# Reading an antibody interface with a DUF5678 protein

The starting design is an antibody Fv set against a DUF5678 domain-containing protein from Chloroflexota, possibly just one domain of it.

Target: MAKPAAQKKTIVEPDLTPYAGRWVAIVRGAITGVGASEQDARLASKYQRPKEEPSVVFVPEELSKRE

Starting design: VH: EVQLVQSGAELKKPGESLKISCKASGYDFTKRSIVWVRQMPGEGLEWMGSIYPKNSKTRYSLSFEGRVTFSVDKSTTTAYLQWSSLKVSDSAIYYCARNVVLSRYLVYFDPWGQGTLVTVSS VL: DIVMTQSPSSLSASVGDRVTITCRASQSIYQLLNWYQQKPGKAPKVLIYAANILLSGIPSRFSGSGSGSHFTLTISSLQPEDFATYYCQETSDSPPVTFGQGTKVEIK

Here is the predicted structure of the unmutated complex.
């Protein structure tokens, strides 16, 4: 009986380090918008890709405490 | 293509030692931590800890500290998980995975090895 | 330590159904939550990071939402290959990484 194969990975997600402290919009692994707020990043993405809905994330810098 | 290939299933008795392996390929082994995850039969995923191959720095979950040892061999790009004295309660599937870091806290495990089944019985 | 609680623990669904799985954190974790899929006999596979960002190559029927302490994974139209166990994972507390207990999606 064959063993399950180990996972293979060929697709790379974008490096988000340059965007620390800002909001980033992403469509299918591509950065499509950057902004100072969620809405700004989303709007920038919609300008580039009007028919697609981005996922938007804040890129954390340092979490000082759990609050 | 990035790949982690684990050593084969083990059938052991309580008190025996064991060292299982995770061979990495397709990326710079020294630049990403290897994590170890336990899955007990019929149960969920449990983070055991990690090792950073560049300097062999380890982090252990409190549940596993003193119970297992992580190590790496940079020349063979292989990570190891070992027990000095197995217990029946160590029976589980053990996975290795690469810790991917996109930025601080934006991290995930990808890829995973296929798992190593360890069975410890009297 | 952060406790991650998934609900339901299991569910039965038919192909084509919309399925929603929830994950709750014992404290705010912002968007720092991943979703993994594990098919029987296979290793887990990451689907989503940062609560709502789909990994390249994952089908668009998977989506994630939420921030703070309440998160959802939605499968818009369940396919035969989606019958699996799903796990959330928080990444806000380095180094301990906490998984939810899992949600098993079974054939009705």
């Amino acid at each position: 009986m064959a063993k399950p194969a180990a996972q293979k990975k060929t697709i790379v997600e974008p490096d988000l380090t340059p965007y620390a402290g800002r909001w980033v919009a992403i469509v299918r692994g591509a950065i499509t918008g950057v902004g100072a707020s969620e809405q700004d990043a989303r709007l920038a993405s919609k300008y580039q890709r009007p028919k697609e809905e981005p996922s938007v994330v804040f890129v954390p810098e340092e979490l000082s405490k759990r609050e | 293509e990035v790949q982690l290939v684990q050593s084969g299933a083990e059938l052991k008795k309580p008190g025996e030692s064991l060292k299982i392996s995770c061979k990495a390929s397709g990326y710079d082994f020294t630049k990403r931590s290897i994590v170890w995850v336990r899955q007990m039969p019929g149960e969920g995923l449990e983070w055991m800890g990690s090792i950073y191959p560049k300097n062999s720095k380890t982090r252990y979950s409190l549940s596993f500290e003193g119970r297992v040892t992580f190590s790496v061999d940079k020349s063979t790009t292989t990570a190891y998980l070992q027990w000095s004295s197995l217990k029946v309660s160590d029976s589980a599937i053990y996975y290795c995975a690469r810790n991917v870091v996109l930025s601080r806290y934006l991290v995930y495990f990808d890829p995973w090895g296929q798992g190593t089944l360890v069975t410890v019985s009297s | 330590d952060i406790v991650m609680t998934q609900s339901p623990s299991s569910l039965s669904a038919s192909v084509g159904d919309r399925v929603t799985i929830t994950c709750r954190a014992s404290q705010s974790i912002y968007q720092l939550l991943n979703w993994y899929q594990q098919k029987p006999g296979k290793a887990p596979k990451v689907l989503i990071y940062a609560a709502n960002i789909l990994l390249s190559g994952i089908p668009s029927r998977f989506s994630g939402s939420g921030s703070g302490s309440h998160f959802t994974l939605t499968i818009s139209s369940l396919q035969p290959e989606d019958f699996a166990t799903y796990y959330c994972q928080e990444t806000s507390d380095s180094p301990p990484v906490t998984f939810g207990q899992g949600t098993k999606v079974e054939i009705k």

Numbering is sequential along each chain; residues marked heavy or light are the binder's, and all others are the target's. Structures and binding outcomes alike are computed, not measured.

Heavy CDR-H3 lies across L16, T17 and the stretch from V57 to L63. Light CDR-L1 and CDR-L2 meet the strand around V57, while framework residues touch the target's N-terminal tail. Each step is compared with the baseline, the best design so far.

## Step 1: heavy Y105T

Should heavy Y105T be considered a gain-of-binding variant?

Prediction: No, it loses much binding. Heavy Y105 rests against P60 and L63; with threonine, no reliable pose emerges. A short, partly polar side chain may suit this nonpolar patch poorly. The baseline stays.

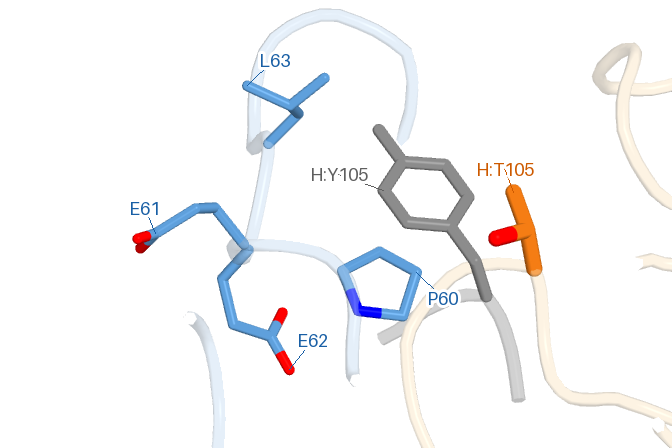
Heavy Y105T near P60 and L63, with the old side chain gray, the new orange and target residues blue. Dashes in these pictures mark polar contacts in a single prediction; some don't hold up in repeat predictions, and the text doesn't count them.

## Step 2: heavy D110Y, light A50Y, light S92V

Would I regret ordering this variant, binding-wise?

Prediction: Probably; binding gets far worse, and placement becomes uncertain. Tyrosine cannot keep heavy D110's salt bridge to K9 and may crowd V57, which light A50 touches. Light S92 only grazes L63 and R66. The baseline stays.

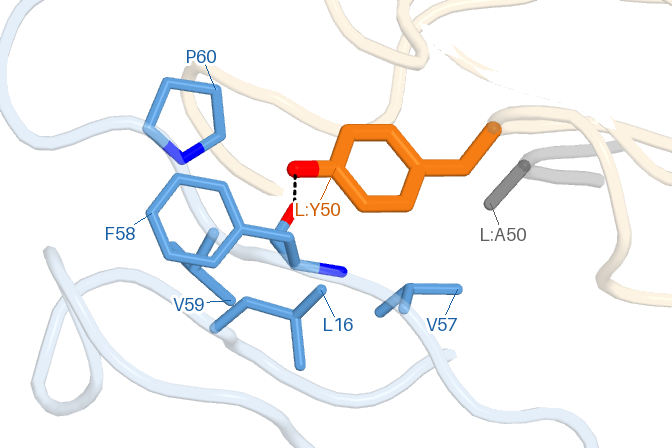
Light A50Y near V57, F58 and V59.

## Step 3: heavy Y105L, light S92F

How does binding shift, if at all, with this pair?

Prediction: It shifts upward, giving a new baseline. Heavy L105 only brushes P60, and light F92 has no lasting contact. Heavy R104 trades its E62 salt bridge for a hydrogen bond to E61's backbone and packing on L63. Light Y30 loses L63, and light Q31 its F58 bond. The rearrangement may help, but neither change can be credited alone.

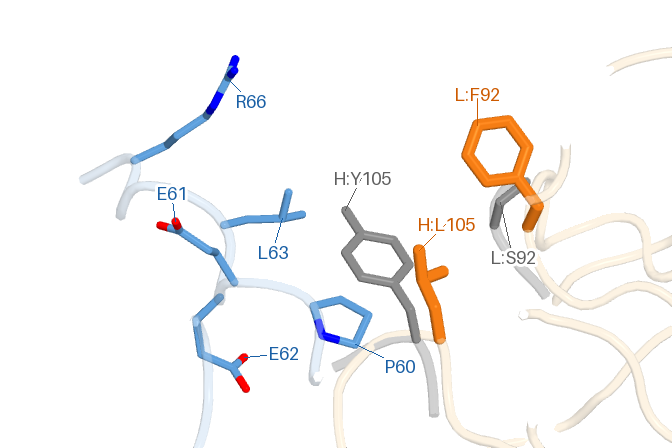
Heavy Y105L and light S92F with P60, L63 and R66.

## Step 4: heavy R104Q, light I53V

Does this pair count as a gain-of-binding variant?

Prediction: No, binding drops sharply, without a dependable pose. Heavy R104 reaches E61, E62 and L63; light I53 covers I26, S55 and V57. Both replacements are shorter and may fall short of these partners. The baseline stays.

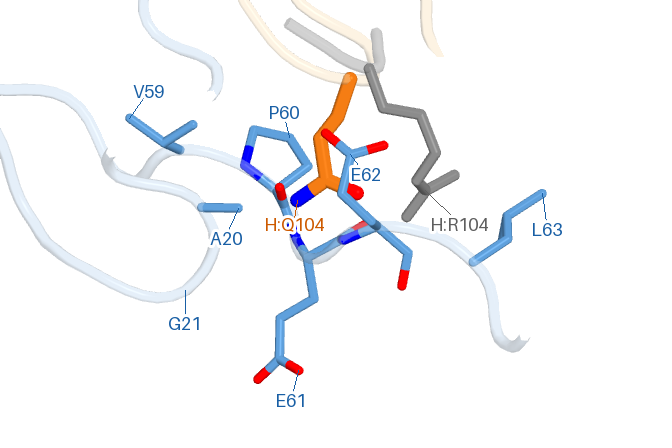
Heavy R104Q overlaid on the baseline pose, near E61, E62 and L63.

## Step 5: heavy Y108R, heavy P111H, light Q31D

Is this trio something I'd regret ordering?

Prediction: Probably; binding is much weaker and the pose unresolved. In the baseline, heavy Y108 skims E13, heavy P111 contacts Q7 and K9, and light Q31 bonds to V56's backbone. Aspartate lacks glutamine's hydrogen-bond donor, one possible cause. None is kept.

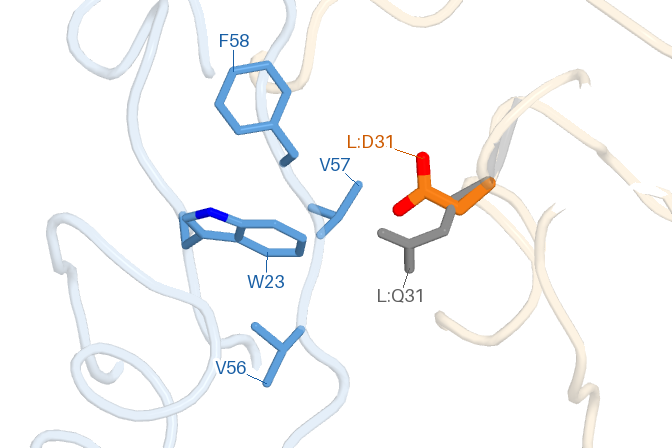
Light Q31D overlaid on the baseline pose, near V56, V57 and F58.

## Step 6: light L54M, light S56E

Which way, if any, does binding move with these changes?

Prediction: Steeply downward, with no trustworthy placement. Light L54 hardly meets E13, but light S56 hydrogen-bonds to it and touches I11. Glutamate there may repel E13. Neither change is kept.

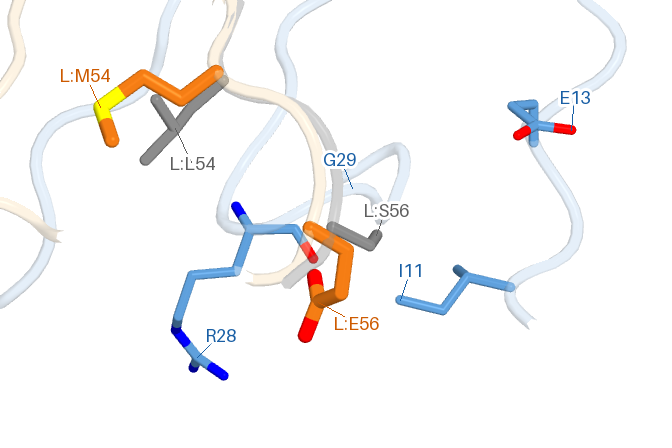
Light S56E and L54M near I11 and E13.

## Step 7: light Y30H

Should light Y30H be considered a gain-of-binding variant?

Prediction: Yes, it gains binding and becomes the baseline. Neither side chain steadily touches the target, so direct contacts don't explain this. Light Q31 regains its bond to F58's backbone, which may help, while heavy E1, Q3 and Q114 lose contacts with the target's tail.

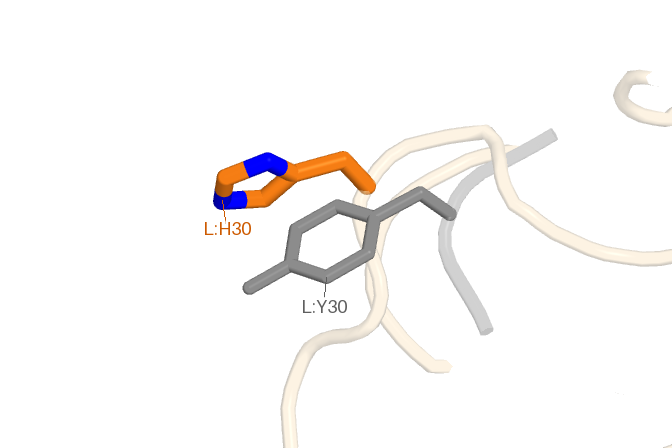
Light Y30H, with no target residue close enough to draw.

## Step 8: light A50K

Would I regret ordering light A50K?

Prediction: Probably; binding falls heavily, and no convincing pose remains. Light A50 sits against V57. This nonpolar spot seems to have little room for a long, charged lysine, consistent with step 2's bulky tyrosine. The baseline stays.

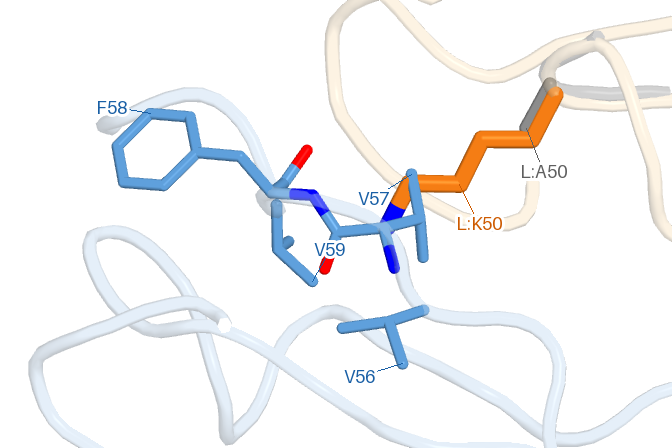
Light A50K overlaid on the baseline pose, near V56, V57 and F58.

## Step 9: heavy L102G, light Q31G

How does binding respond to these two glycines?

Prediction: It shifts far downward, leaving the pose uncertain. Heavy L102 packs against E13 and L16 and pairs backbones with L16 and T17. Light Q31 bonds to the V56 and F58 backbone. Glycine removes both side chains and may loosen the loops. The baseline stays.

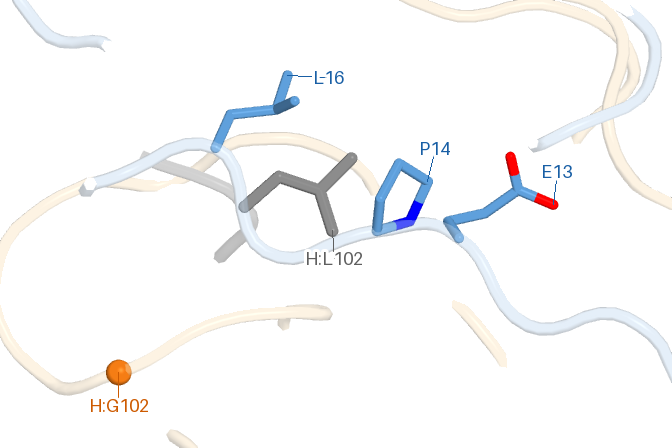
Heavy L102G overlaid on the baseline pose, near E13, P14 and L16.

## Step 10: heavy L102P, light S94G

Is this a gain-of-binding variant?

Prediction: No, the loss is large, with no reliable placement. Proline lacks a backbone NH, so it could disrupt heavy L102's pairing with L16 and T17. Light S94 has no stable contact to lose, though glycine could alter its loop. Neither is kept.

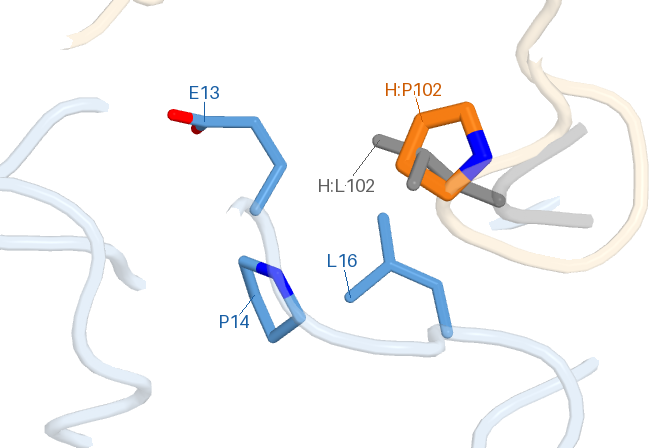
Heavy L102P overlaid on the baseline pose, near E13, P14 and L16.

## Step 11: heavy R104S, light Q31W

Binding-wise, would I regret ordering this pair?

Prediction: Probably; binding worsens greatly and the pose is unresolved. Serine is likely too short for heavy R104's contacts with E61 and L63, and tryptophan is unlikely to reproduce light Q31's bonds along the strand. The baseline stays.

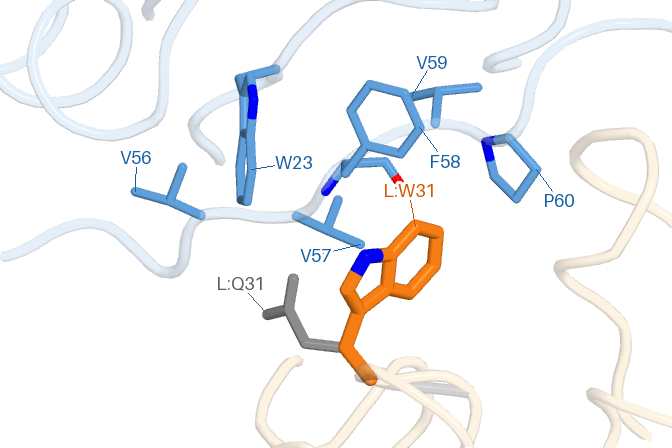
Light Q31W overlaid on the baseline pose, near W23, V57 and F58.

## Step 12: heavy S103T, light I53R

Does binding shift with these changes?

Prediction: It shifts sharply downward, without a credible pose. Heavy S103 lies against L16 and T17, where an added methyl might crowd. Arginine replaces light I53 with a charge beside nonpolar I26 and V57. Either could be responsible; neither is kept.

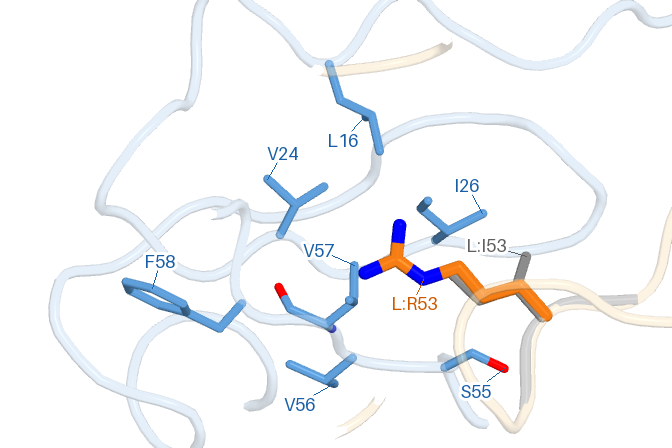
Light I53R overlaid on the baseline pose, near I26, S55 and V57.

## Step 13: heavy L102M, heavy S103A, light Q31M

Should this trio be considered a gain-of-binding variant?

Prediction: No, it loses much binding, and placement is doubtful. The heavy changes reshape the segment against L16 and T17, while methionine cannot donate light Q31's hydrogen bonds to V56 and F58. The causes cannot be separated. The baseline stays.

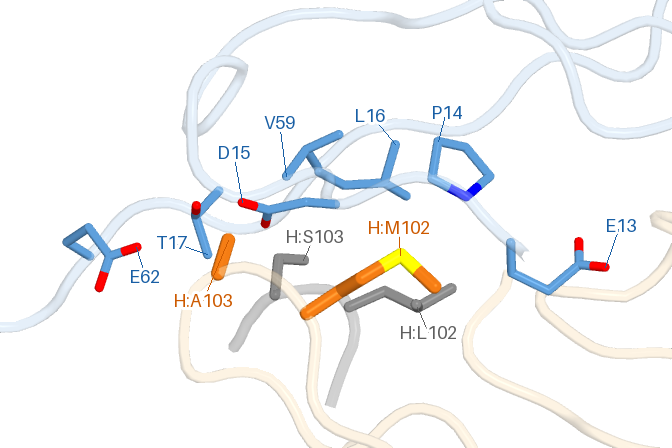
Heavy L102M and S103A overlaid on the baseline pose, near E13, L16 and T17.

## Step 14: heavy L105H, heavy L106N, light D93E

Is this combination one I'd regret ordering?

Prediction: Probably; binding is far poorer, with no dependable pose. Heavy L106 covers V57, V59 and P60, and heavy L105 grazes P60, so polar replacements may suit this surface badly. Light D93 has no steady partner by now. None is kept.

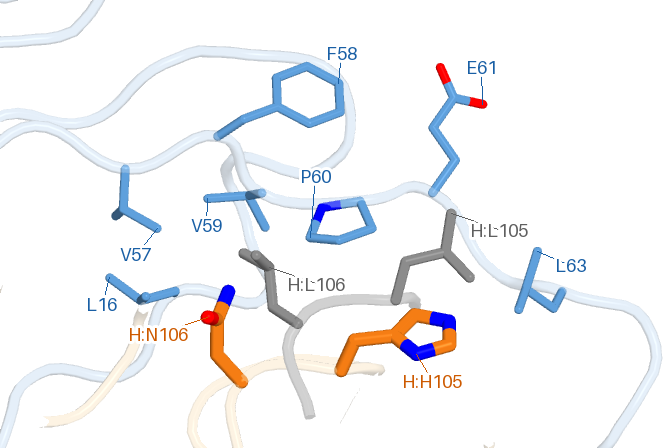
Heavy L106N and L105H near V57, V59 and P60.

## Step 15: heavy L106I, heavy P111T, light D93S

How does binding shift, if at all, with this trio?

Prediction: It shifts upward, and all three join the baseline. Heavy I106 stays nonpolar, keeping P60 and exchanging V57 and V59 for L16. Heavy 111 and light 93 lack steady contacts before and after. The pose moves: heavy V2 and Y27 meet T10, heavy R32 meets I11, and light S56 loses its side-chain bond to E13. No single change is isolated.

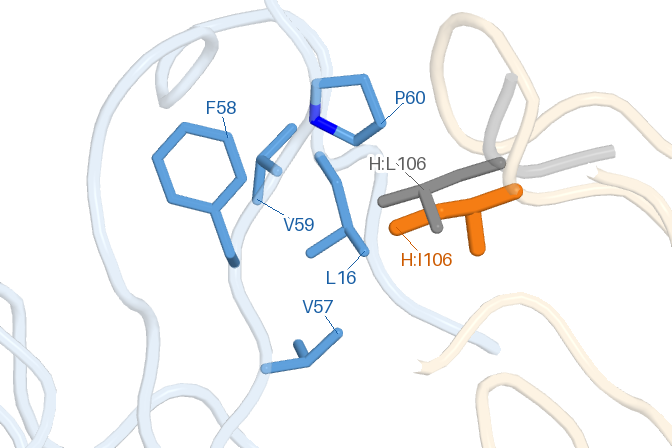
Heavy L106I near L16, V57, V59 and P60.

## What the target wants

The best design carries heavy Y105L, L106I and P111T with light Y30H, S92F and D93S. It is predicted to bind far better than the start, with a confidently modelled interface.

Final design: VH: EVQLVQSGAELKKPGESLKISCKASGYDFTKRSIVWVRQMPGEGLEWMGSIYPKNSKTRYSLSFEGRVTFSVDKSTTTAYLQWSSLKVSDSAIYYCARNVVLSRLIVYFDTWGQGTLVTVSS VL: DIVMTQSPSSLSASVGDRVTITCRASQSIHQLLNWYQQKPGKAPKVLIYAANILLSGIPSRFSGSGSGSHFTLTISSLQPEDFATYYCQETFSSPPVTFGQGTKVEIK

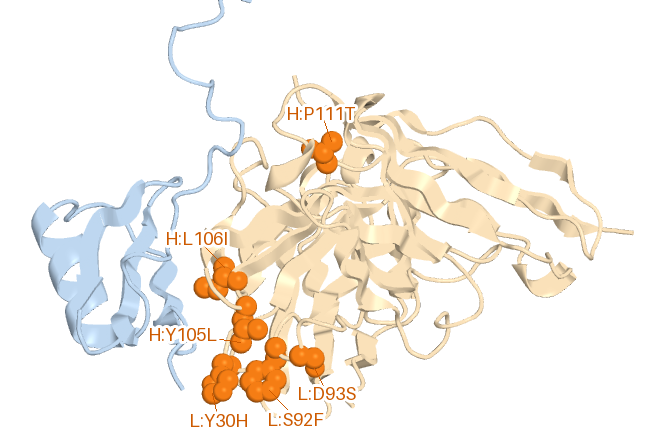
The final complex, target pale blue and binder pale orange, with side chains that differ from the start as orange spheres.

The predictions favor nonpolar cover for L16, I26, V57 and P60: leucine at heavy 102 and 105, isoleucine at heavy 106 and light 53, and a small alanine at light 50. They also favor hydrogen bonds to the target's backbone, from heavy L102's main chain to L16 and T17, heavy R104 to E61, and light Q31 to V56 and F58. Small serines remain at heavy 103 and light 56, and heavy R98 bonds to T10.

They disfavor bulk or charge against V57, polar residues over P60, an acid beside E13, and glycine or proline at heavy 102. Most of these inferences come from combined changes; only heavy Y105T, light Y30H and light A50K are tested alone.